# Mutations in a nanobody designed against a Nitrospirota protein

The target is a surface-adhesin protein E-like domain-containing protein from Nitrospirota.

Target sequence: MLGNKPGLCLLVASLGMLHGVAWAEWMAIDAQFQSHPLQTAYIDPGTIRREGNLVVLSAVIDWKTMQGGRTPTRFYSTKMTKQFDCVEKRVRTLAATDYDHHMGTGEVIGGGVPASEGHWVTIAPGTLNQGLWETACRKG

Starting nanobody, numbered sequentially along the chain: QVQLQESGGGLVQPGGSLRLSCAASGDTFRIFIMGWYRQSPGKQRELVATILSNGLTAHVYSVKGRFTISRENAKNAWYLQMNSLKPEDTGVYYCHALMRDYNDSWGQGTQVTVSS

Predicted complex (target, then binder):
């Protein structure tokens, strides 16, 4: 009997147990905070790290149309590392990198913000940053 | 950080014109994309017109040919010229600025009312 099933069953069970972790996917922020119809902002929930009142996460901004100036500065997405203060409702951008394909894939085109210039800014109502903050700082 | 202030709204009859202005102050050199948005009663805020990162302008279909977004770099100001106004154009008009680090700012809005 060619019982090639035992190894496959174990692999299926292992994949099932890793599904939640291995399938950490980009999650779009609430539609009310998606300001520009040609872009969509996403968070990777698997990158959320909490230290006291501070939360760090990765986000991606994905454009339906190519952005930037003339070649080679053209890009379709930007992947960012943002840090949130959940008590003072402030945010700063620690890193931002432009990519020539969607969803932070393809070639790195460049970054728009040096990490040393990540200043804290207040999160105002209705902003993109509020949408990111709601996901970063919401407990339930 | 950028602060935005809209002006130029008001009451106008159908077929009339208005010009909205958005004055920007603060770290305006980092502004990446600008847009004009509107919120009609009972509806979600929607884009009306935008200046994209490559400098090209885009308008939603419902205002194309009637509205024109423009920029005056010397004054750190953006404009929405609204012609052939219709009652469905009634709403609060907001200016929005997106920085290169994707921090964003909204103005407080200016009311546009188009009624016979």
């Amino acid at each position: 009997m060619l019982g090639n099933k035992p190894g496959l069953c174990l692999l299926v069970a292992s994949l099932g147990m890793l599904h939640g972790v291995a399938w950490a996917e980009w999650m779009a922020i609430d539609a009310q905070f998606q300001s520009h119809p040609l872009q969509t902002a996403y968070i990777d929930p698997g990158t959320i790290r909490r230290e006291g009142n501070l939360v760090v996460l990765s986000a991606v901004i994905d454009w339906k149309t190519m952005q930037g100036g003339r070649t080679p500065t053209r890009f379709y997405s930007t992947k960012m590392t943002k840090q949130f203060d959940c008590v003072e409702k402030r945010v700063r951008t620690l890193a931002a990198t432009d990519y020539d394909h969607h969803m932070g894939t393809g070639e790195v085109i460049g970054g728009g913000v040096p990490a040393s210039e990540g200043h804290w800014v207040t999160i105002a109502p209705g902003t993109l940053n509020q949408g990111l903050w709601e996901t970063a700082c919401r407990k339930g | 950080q950028v602060q935005l202030q809209e002006s130029g709204g008001g009451l106008v009859q159908p077929g009339g014109s208005l010009r909205l202005s958005c004055a920007a102050s603060g770290d305006t050199f980092r502004i990446f994309i600008m847009g004009w948005y509107r919120q009609s009663p009972g509806k979600q805020r929607e884009l009306v017109a935008t200046i994209l990162s490559n400098g090209l302008t885009a308008h939603v279909y419902s205002v194309k040919g009637r509205f024109t977004i423009s920029r005056e770099n010397a004054k750190n100001a953006w404009y929405l010229q609204m012609n052939s106004l219709k009652p469905e154009d009634t709403g609060v008009y907001y200016c929005h600025a997106l920085m290169r680090d994707y921090n964003d700012s909204w103005g407080q809005g200016t009311q546009v009312t188009v009624s016979s």

All structures and outcomes described here are computed predictions rather than laboratory measurements.

## Asn54Asp/Asp104Gly

Asn54Asp/Asp104Gly is predicted to bind far more weakly than the template, the best design so far, which here is the starting nanobody. In the binder's CDR2, Asn54 only grazes target Gly68, whereas Asp104 in CDR3 rests against target Thr127 and Leu128 and hydrogen-bonds to the Leu128 backbone. The mutant cannot be placed reliably on the target, perhaps because glycine removes that support and loosens the loop.

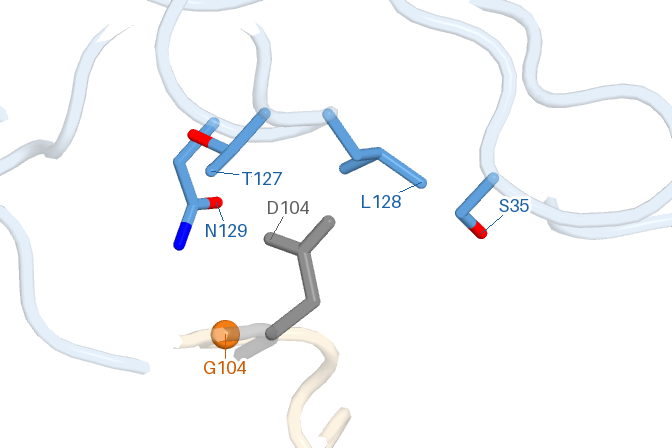
Asp104Gly, with the old side chain in gray, the new residue in orange and target Ser35, Thr127, Leu128 and Asn129 in blue. The close-ups each come from a single predicted structure, whose polar contacts are dashed; some don't hold up in repeat predictions, and the text doesn't count them.

## Ser53Leu/Asp104Gly

Predicted affinity declines steeply with Ser53Leu/Asp104Gly. Binder Ser53 hydrogen-bonds to target Gln67 and the Gly68 backbone, and leucine has no hydroxyl to offer. No dependable complex emerges. The recurrence of Asp104Gly casts suspicion on it, although it is not tested alone.

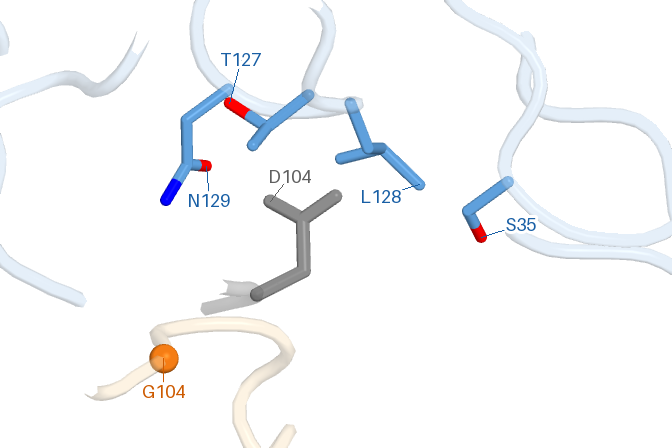
Asp104Gly beside target Ser35, Thr127, Leu128 and Asn129.

## Phe32Leu/Asn103Tyr

Phe32Leu/Asn103Tyr is expected to be a poorer binder than the template. Phe32, in the binder's CDR1, lies against target Phe75, which leucine scarcely reaches. Binder Asn103 hydrogen-bonds to target Lys82 and Asn129; tyrosine instead meets target Val91, Thr93 and Val121 and bonds to the Thr93 backbone. The new contacts apparently fail to repay the losses.

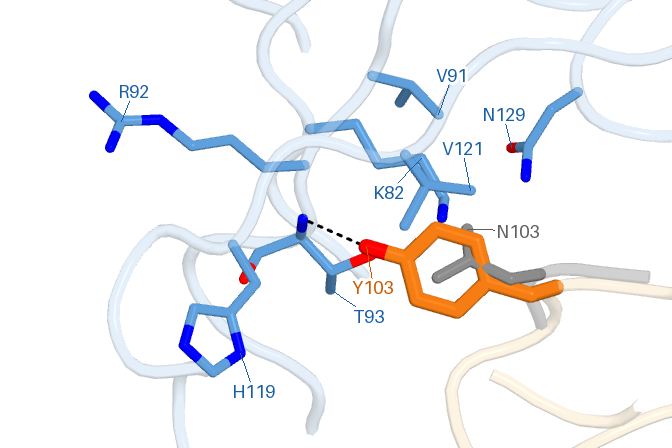
Asn103Tyr among target Lys82, Val91, Thr93, Val121 and Asn129.

## Phe32Trp/Ile33Phe

Phe32Trp/Ile33Phe greatly destabilizes the modelled complex. Binder Phe32 and Ile33 sit against target Phe75 and Trp63, respectively. Enlarging both neighbors may crowd this aromatic patch, but the mutant's placement is too uncertain to show it.

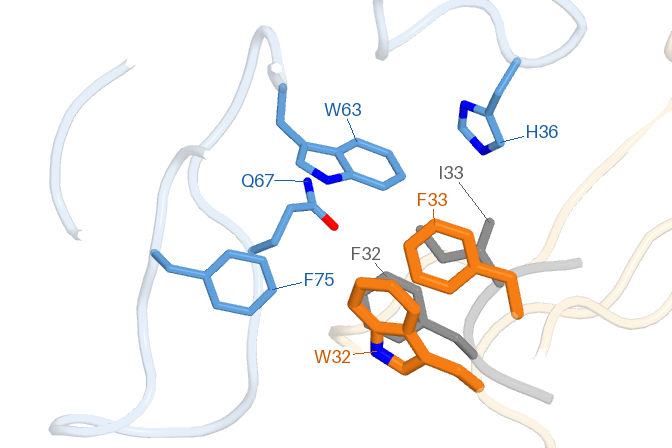
Phe32Trp/Ile33Phe near target His36, Trp63, Gln67 and Phe75.

## Phe32Trp/Ile33Pro

The Phe32Trp/Ile33Pro mutant is a far weaker predicted binder. The same contacts with target Phe75 and Trp63 are at stake, and again no credible arrangement is found. Proline may distort CDR1, or the shared tryptophan may fit poorly.

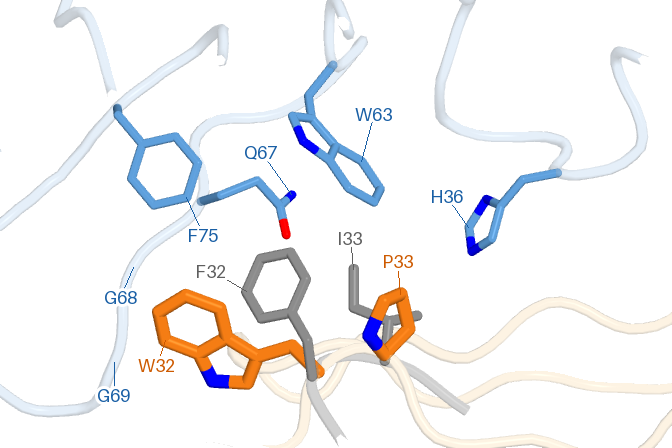
Phe32Trp/Ile33Pro near target His36, Trp63, Gln67 and Phe75.

## Tyr102Phe/Asp104Gly

Computed affinity falls sharply with Tyr102Phe/Asp104Gly. Tyr102, in the binder's CDR3, nestles among target Ile61, Trp63, Thr78, Met80 and Leu128, hydrogen-bonding to Trp63 and Thr78. The mutant has no trustworthy bound structure, and loss of the hydroxyl cannot be separated from loss of the aspartate.

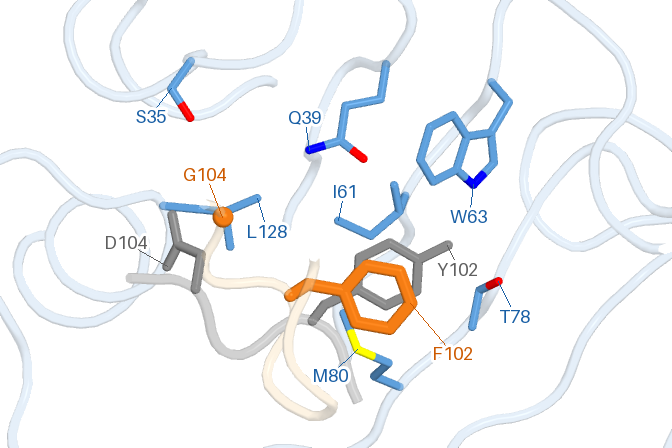
Tyr102Phe/Asp104Gly with target Ile61, Trp63, Thr78, Met80 and Leu128.

## Leu52Gly/Tyr102Val

Leu52Gly/Tyr102Val is expected to bind less well than the template. Binder Leu52 skims target His36, Leu38 and Gln67, while glycine makes no lasting contact. Binder Val102 still reaches target Ile61, Met80 and Leu128 but loses Trp63 and Thr78, suggesting that a small hydrophobic residue satisfies only part of this site. Hydrogen bonds from binder Tyr37 and Thr50 also disappear.

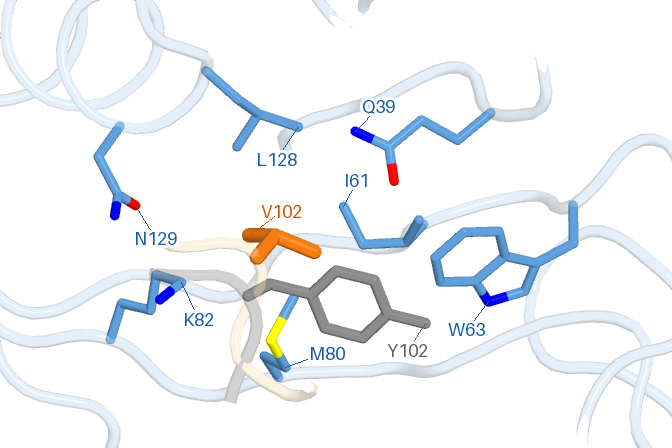
Tyr102Val among target Ile61, Trp63, Met80 and Leu128.

## Asp101Glu/Asp104Ser

Asp101Glu/Asp104Ser strongly destabilizes the predicted complex. Binder Asp101 touches target Thr93 and Val113, and its backbone hydrogen-bonds to target Lys82 and Thr93. Lengthening it while shortening binder Asp104 may unseat CDR3, though no reliable structure is available to confirm this.

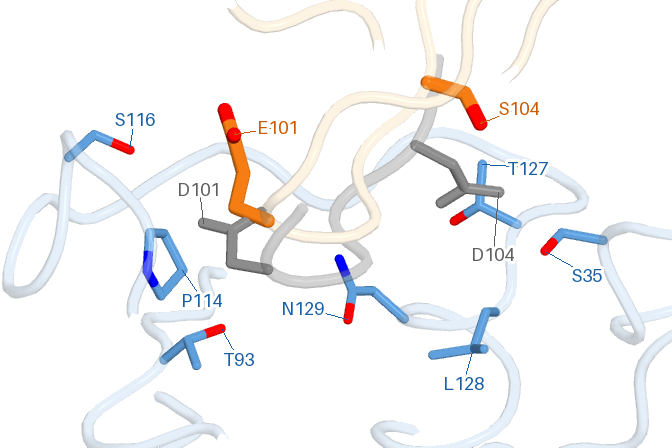
Asp101Glu/Asp104Ser near target Thr93, Pro114, Thr127 and Leu128.

## Asn54Asp/Leu98Ile

Asn54Asp/Leu98Ile is predicted to be a far stronger binder and becomes the template. In the binder's CDR3, Leu98 leans on target Trp63, whereas the β-branched isoleucine meets target His36. Binder residue 54 remains peripheral, brushing target Gly69 instead of Gly68. Binder Leu52 now settles against target Leu38, and binder Ser53 adds a backbone hydrogen bond to target Gln67. The loops may therefore seat better, but neither mutation can be credited alone.

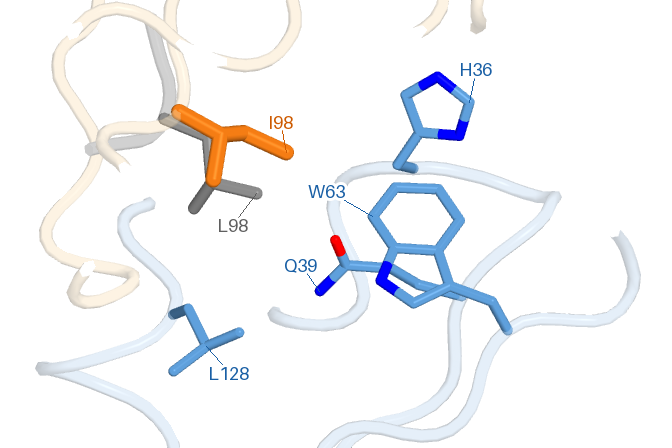
Leu98Ile with target His36, Gln39, Trp63 and Leu128.

## Phe32Leu/Asn103Trp

Phe32Leu/Asn103Trp brings a large decline in predicted affinity from the new template. Binder residue 32 loses its hold on target Gln67 and Phe75, and binder residue 103 trades a hydrogen bond to target Asn129 for contact with Val121. As with tyrosine, aromatic bulk seems a poor substitute for the amide.

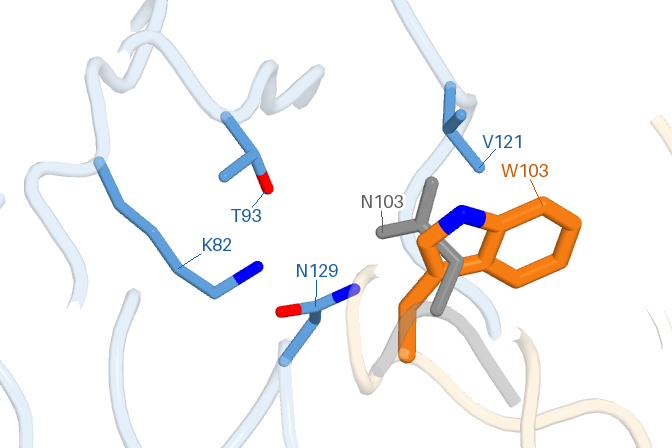
Asn103Trp near target Lys82, Thr93, Val121 and Asn129.

## Asp54Asn/Tyr102Ile

Asp54Asn/Tyr102Ile is expected to be a much poorer binder. The binder's restored Asn54 only brushes target Met66 and Gly68. Its Ile102 keeps target Ile61 and Met80 but gives up Thr78 and Trp63, including the hydrogen bond to the latter. This echoes valine, although the reversion may also contribute.

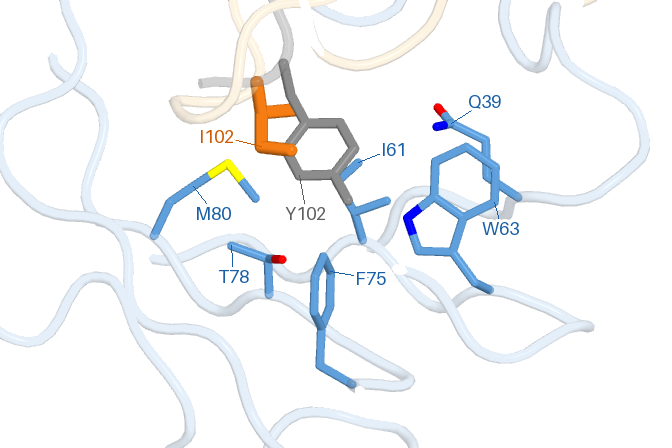
Tyr102Ile among target Ile61, Trp63, Thr78 and Met80.

## Ile33Val/Asp104Glu

Ile33Val/Asp104Glu stabilizes the modelled complex, and both mutations are carried forward. Binder Val33, though smaller, still meets target Trp63. Binder Glu104 preserves the aspartate's contacts with target Thr127 and Leu128 and adds a hydrogen bond to target Ser35. Longer reach with the same charge is a plausible explanation, though valine may share in the gain.

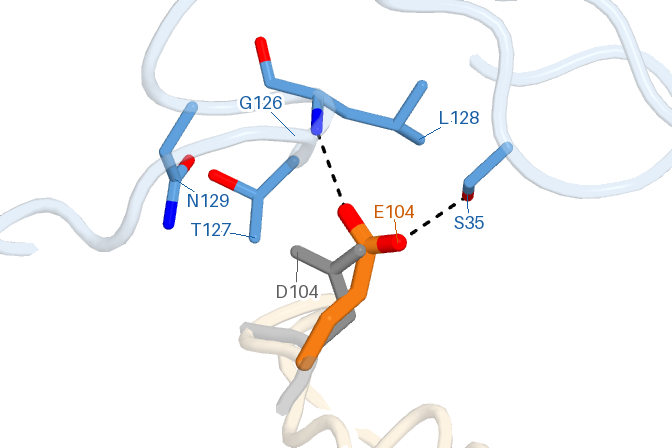
Asp104Glu beside target Ser35, Thr127 and Leu128.

## Ile98Pro/Arg100Leu

Ile98Pro/Arg100Leu is predicted to bind far more weakly than this template. Binder Pro98 retains target His36 and adds Trp63, but leucine abolishes the salt bridge from binder Arg100 to target Asp98 and finds no stable partner. The nanobody shifts, with its Arg30 taking up that aspartate and its Tyr102 leaving target Ile61. Either the missing charge or proline's rigid backbone could be responsible.

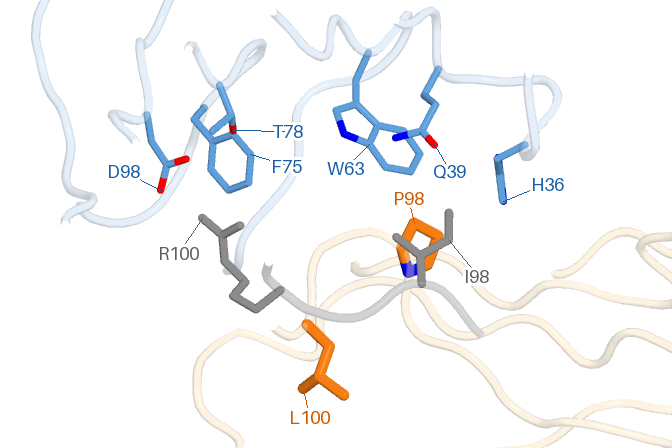
Ile98Pro/Arg100Leu with target His36, Trp63, Phe75 and Asp98.

## Leu52Phe/Met99Gln

Predicted affinity improves with Leu52Phe/Met99Gln, which becomes the template. Where binder Leu52 meets only target Leu38, phenylalanine spans Leu38, Trp63, Pro72 and Thr73, a largely nonpolar surface suited to a broad ring. Binder Leu56 also gains target Pro72, while binder Phe32 and Ser53 release target Gln67. Binder residue 99 has no persistent target contact before or after, so the ring is the likelier cause, although an indirect effect of glutamine remains possible.

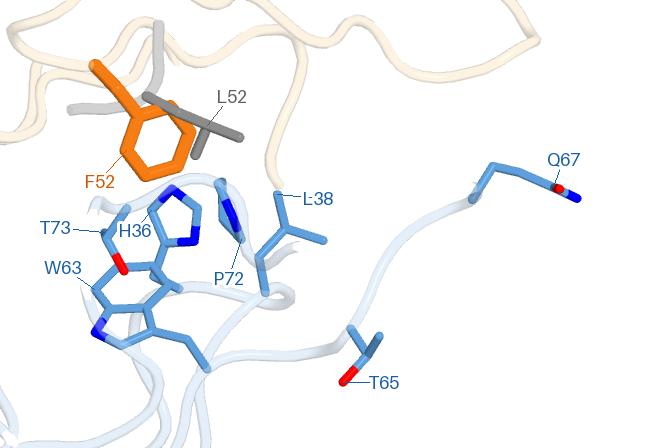
Leu52Phe with target Leu38, Trp63, Pro72 and Thr73.

## Phe32Trp/Asn103Lys

Phe32Trp/Asn103Lys is expected to bind much less well. Binder Trp32 keeps target Trp63 and Phe75 and adds Gln67, but CDR2 withdraws from target Pro72 and Thr73. Binder Lys103 touches target Val121 and forfeits the hydrogen bond to Asn129. Its positive charge may also be unwelcome near target Lys82.

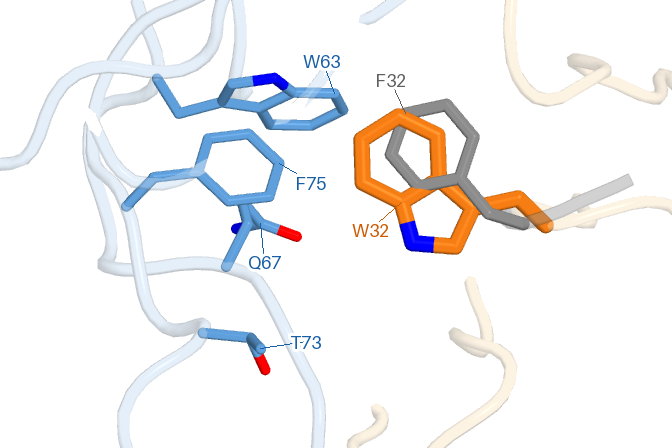
Phe32Trp near target Trp63, Gln67, Thr73 and Phe75.

## Phe32Ile/Tyr102Lys

Phe32Ile/Tyr102Lys severely destabilizes the computed complex. Binder Ile32 loses both target Trp63 and Phe75. Binder Lys102 lies along target Ile61, Thr78 and Met80 and still hydrogen-bonds to Thr78, but it misses Trp63 and probably pays for placing a charge in nonpolar surroundings. CDR2 again leaves target Pro72 and Thr73, and a new salt bridge from binder Asp54 to target Arg74 does not compensate.

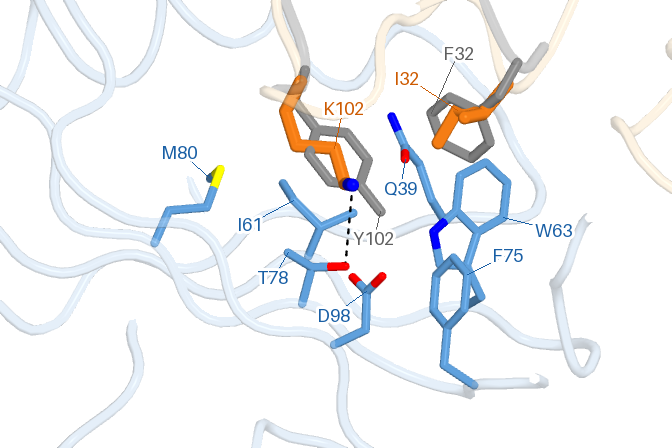
Phe32Ile/Tyr102Lys with target Ile61, Trp63, Phe75, Thr78 and Met80.

## Val33Ile/Tyr102Phe

Val33Ile/Tyr102Phe is a far weaker predicted binder than the template. Binder Phe102 keeps the tyrosine's neighbors but cannot hydrogen-bond to target Trp63 and Thr78. Binder Ile33 still touches target Trp63, while binder Phe32 and Phe52 both lose it. The hydroxyl probably matters, although the larger residue at position 33 may also disturb the aromatic cluster.

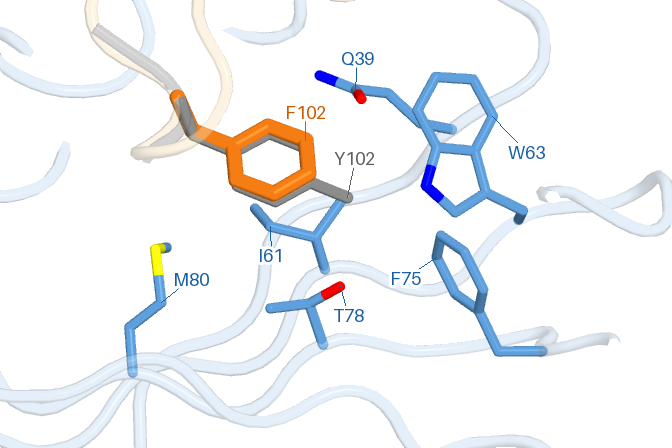
Tyr102Phe among target Ile61, Trp63, Thr78 and Met80.

## Ile33Val/Leu52Phe/Asn54Asp/Leu98Ile/Met99Gln/Asp104Glu

The best design combines these six mutations. It is predicted to bind far better than the starting nanobody, and its interface is modelled with confidence.

Final sequence: QVQLQESGGGLVQPGGSLRLSCAASGDTFRIFVMGWYRQSPGKQRELVATIFSDGLTAHVYSVKGRFTISRENAKNAWYLQMNSLKPEDTGVYYCHAIQRDYNESWGQGTQVTVSS

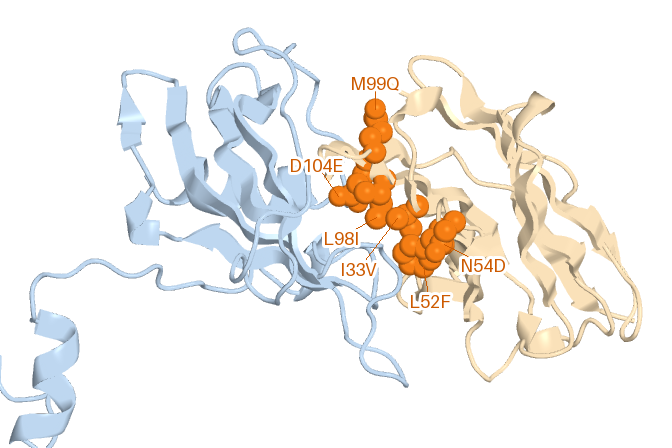
The final complex, with the target in pale blue, the binder in pale orange and the mutated side chains as orange spheres.

## What the target wants from a binder

The predictions favor a binder that surrounds target Trp63 with aromatic side chains, though every preference is inferred from paired mutations. Binder Tyr102 supplies both a ring for the hydrophobic strand surface and a hydroxyl for target Trp63 and Thr78. Binder Phe32 links Trp63 to target Phe75, binder Phe52 extends across target Leu38, Pro72 and Thr73, and a compact valine suits binder position 33.

In the binder's CDR3, the predictions favor isoleucine at 98 against target His36, arginine at 100 opposite target Asp98, asparagine at 103 for target Asn129, and glutamate at 104 between target Ser35 and Leu128. Binder Tyr37, Leu47, Thr50 and Trp106 add contacts but are never varied, while binder Asp54 and Gln99 accompany gains without a clear role in the final interface.

The changes to avoid in the binder, on these predictions, are replacing Phe32 or Tyr102, shrinking residue 104 to glycine or serine, placing a bulky or positive side chain at 103, removing the charge at 100, and introducing proline at 33 or 98.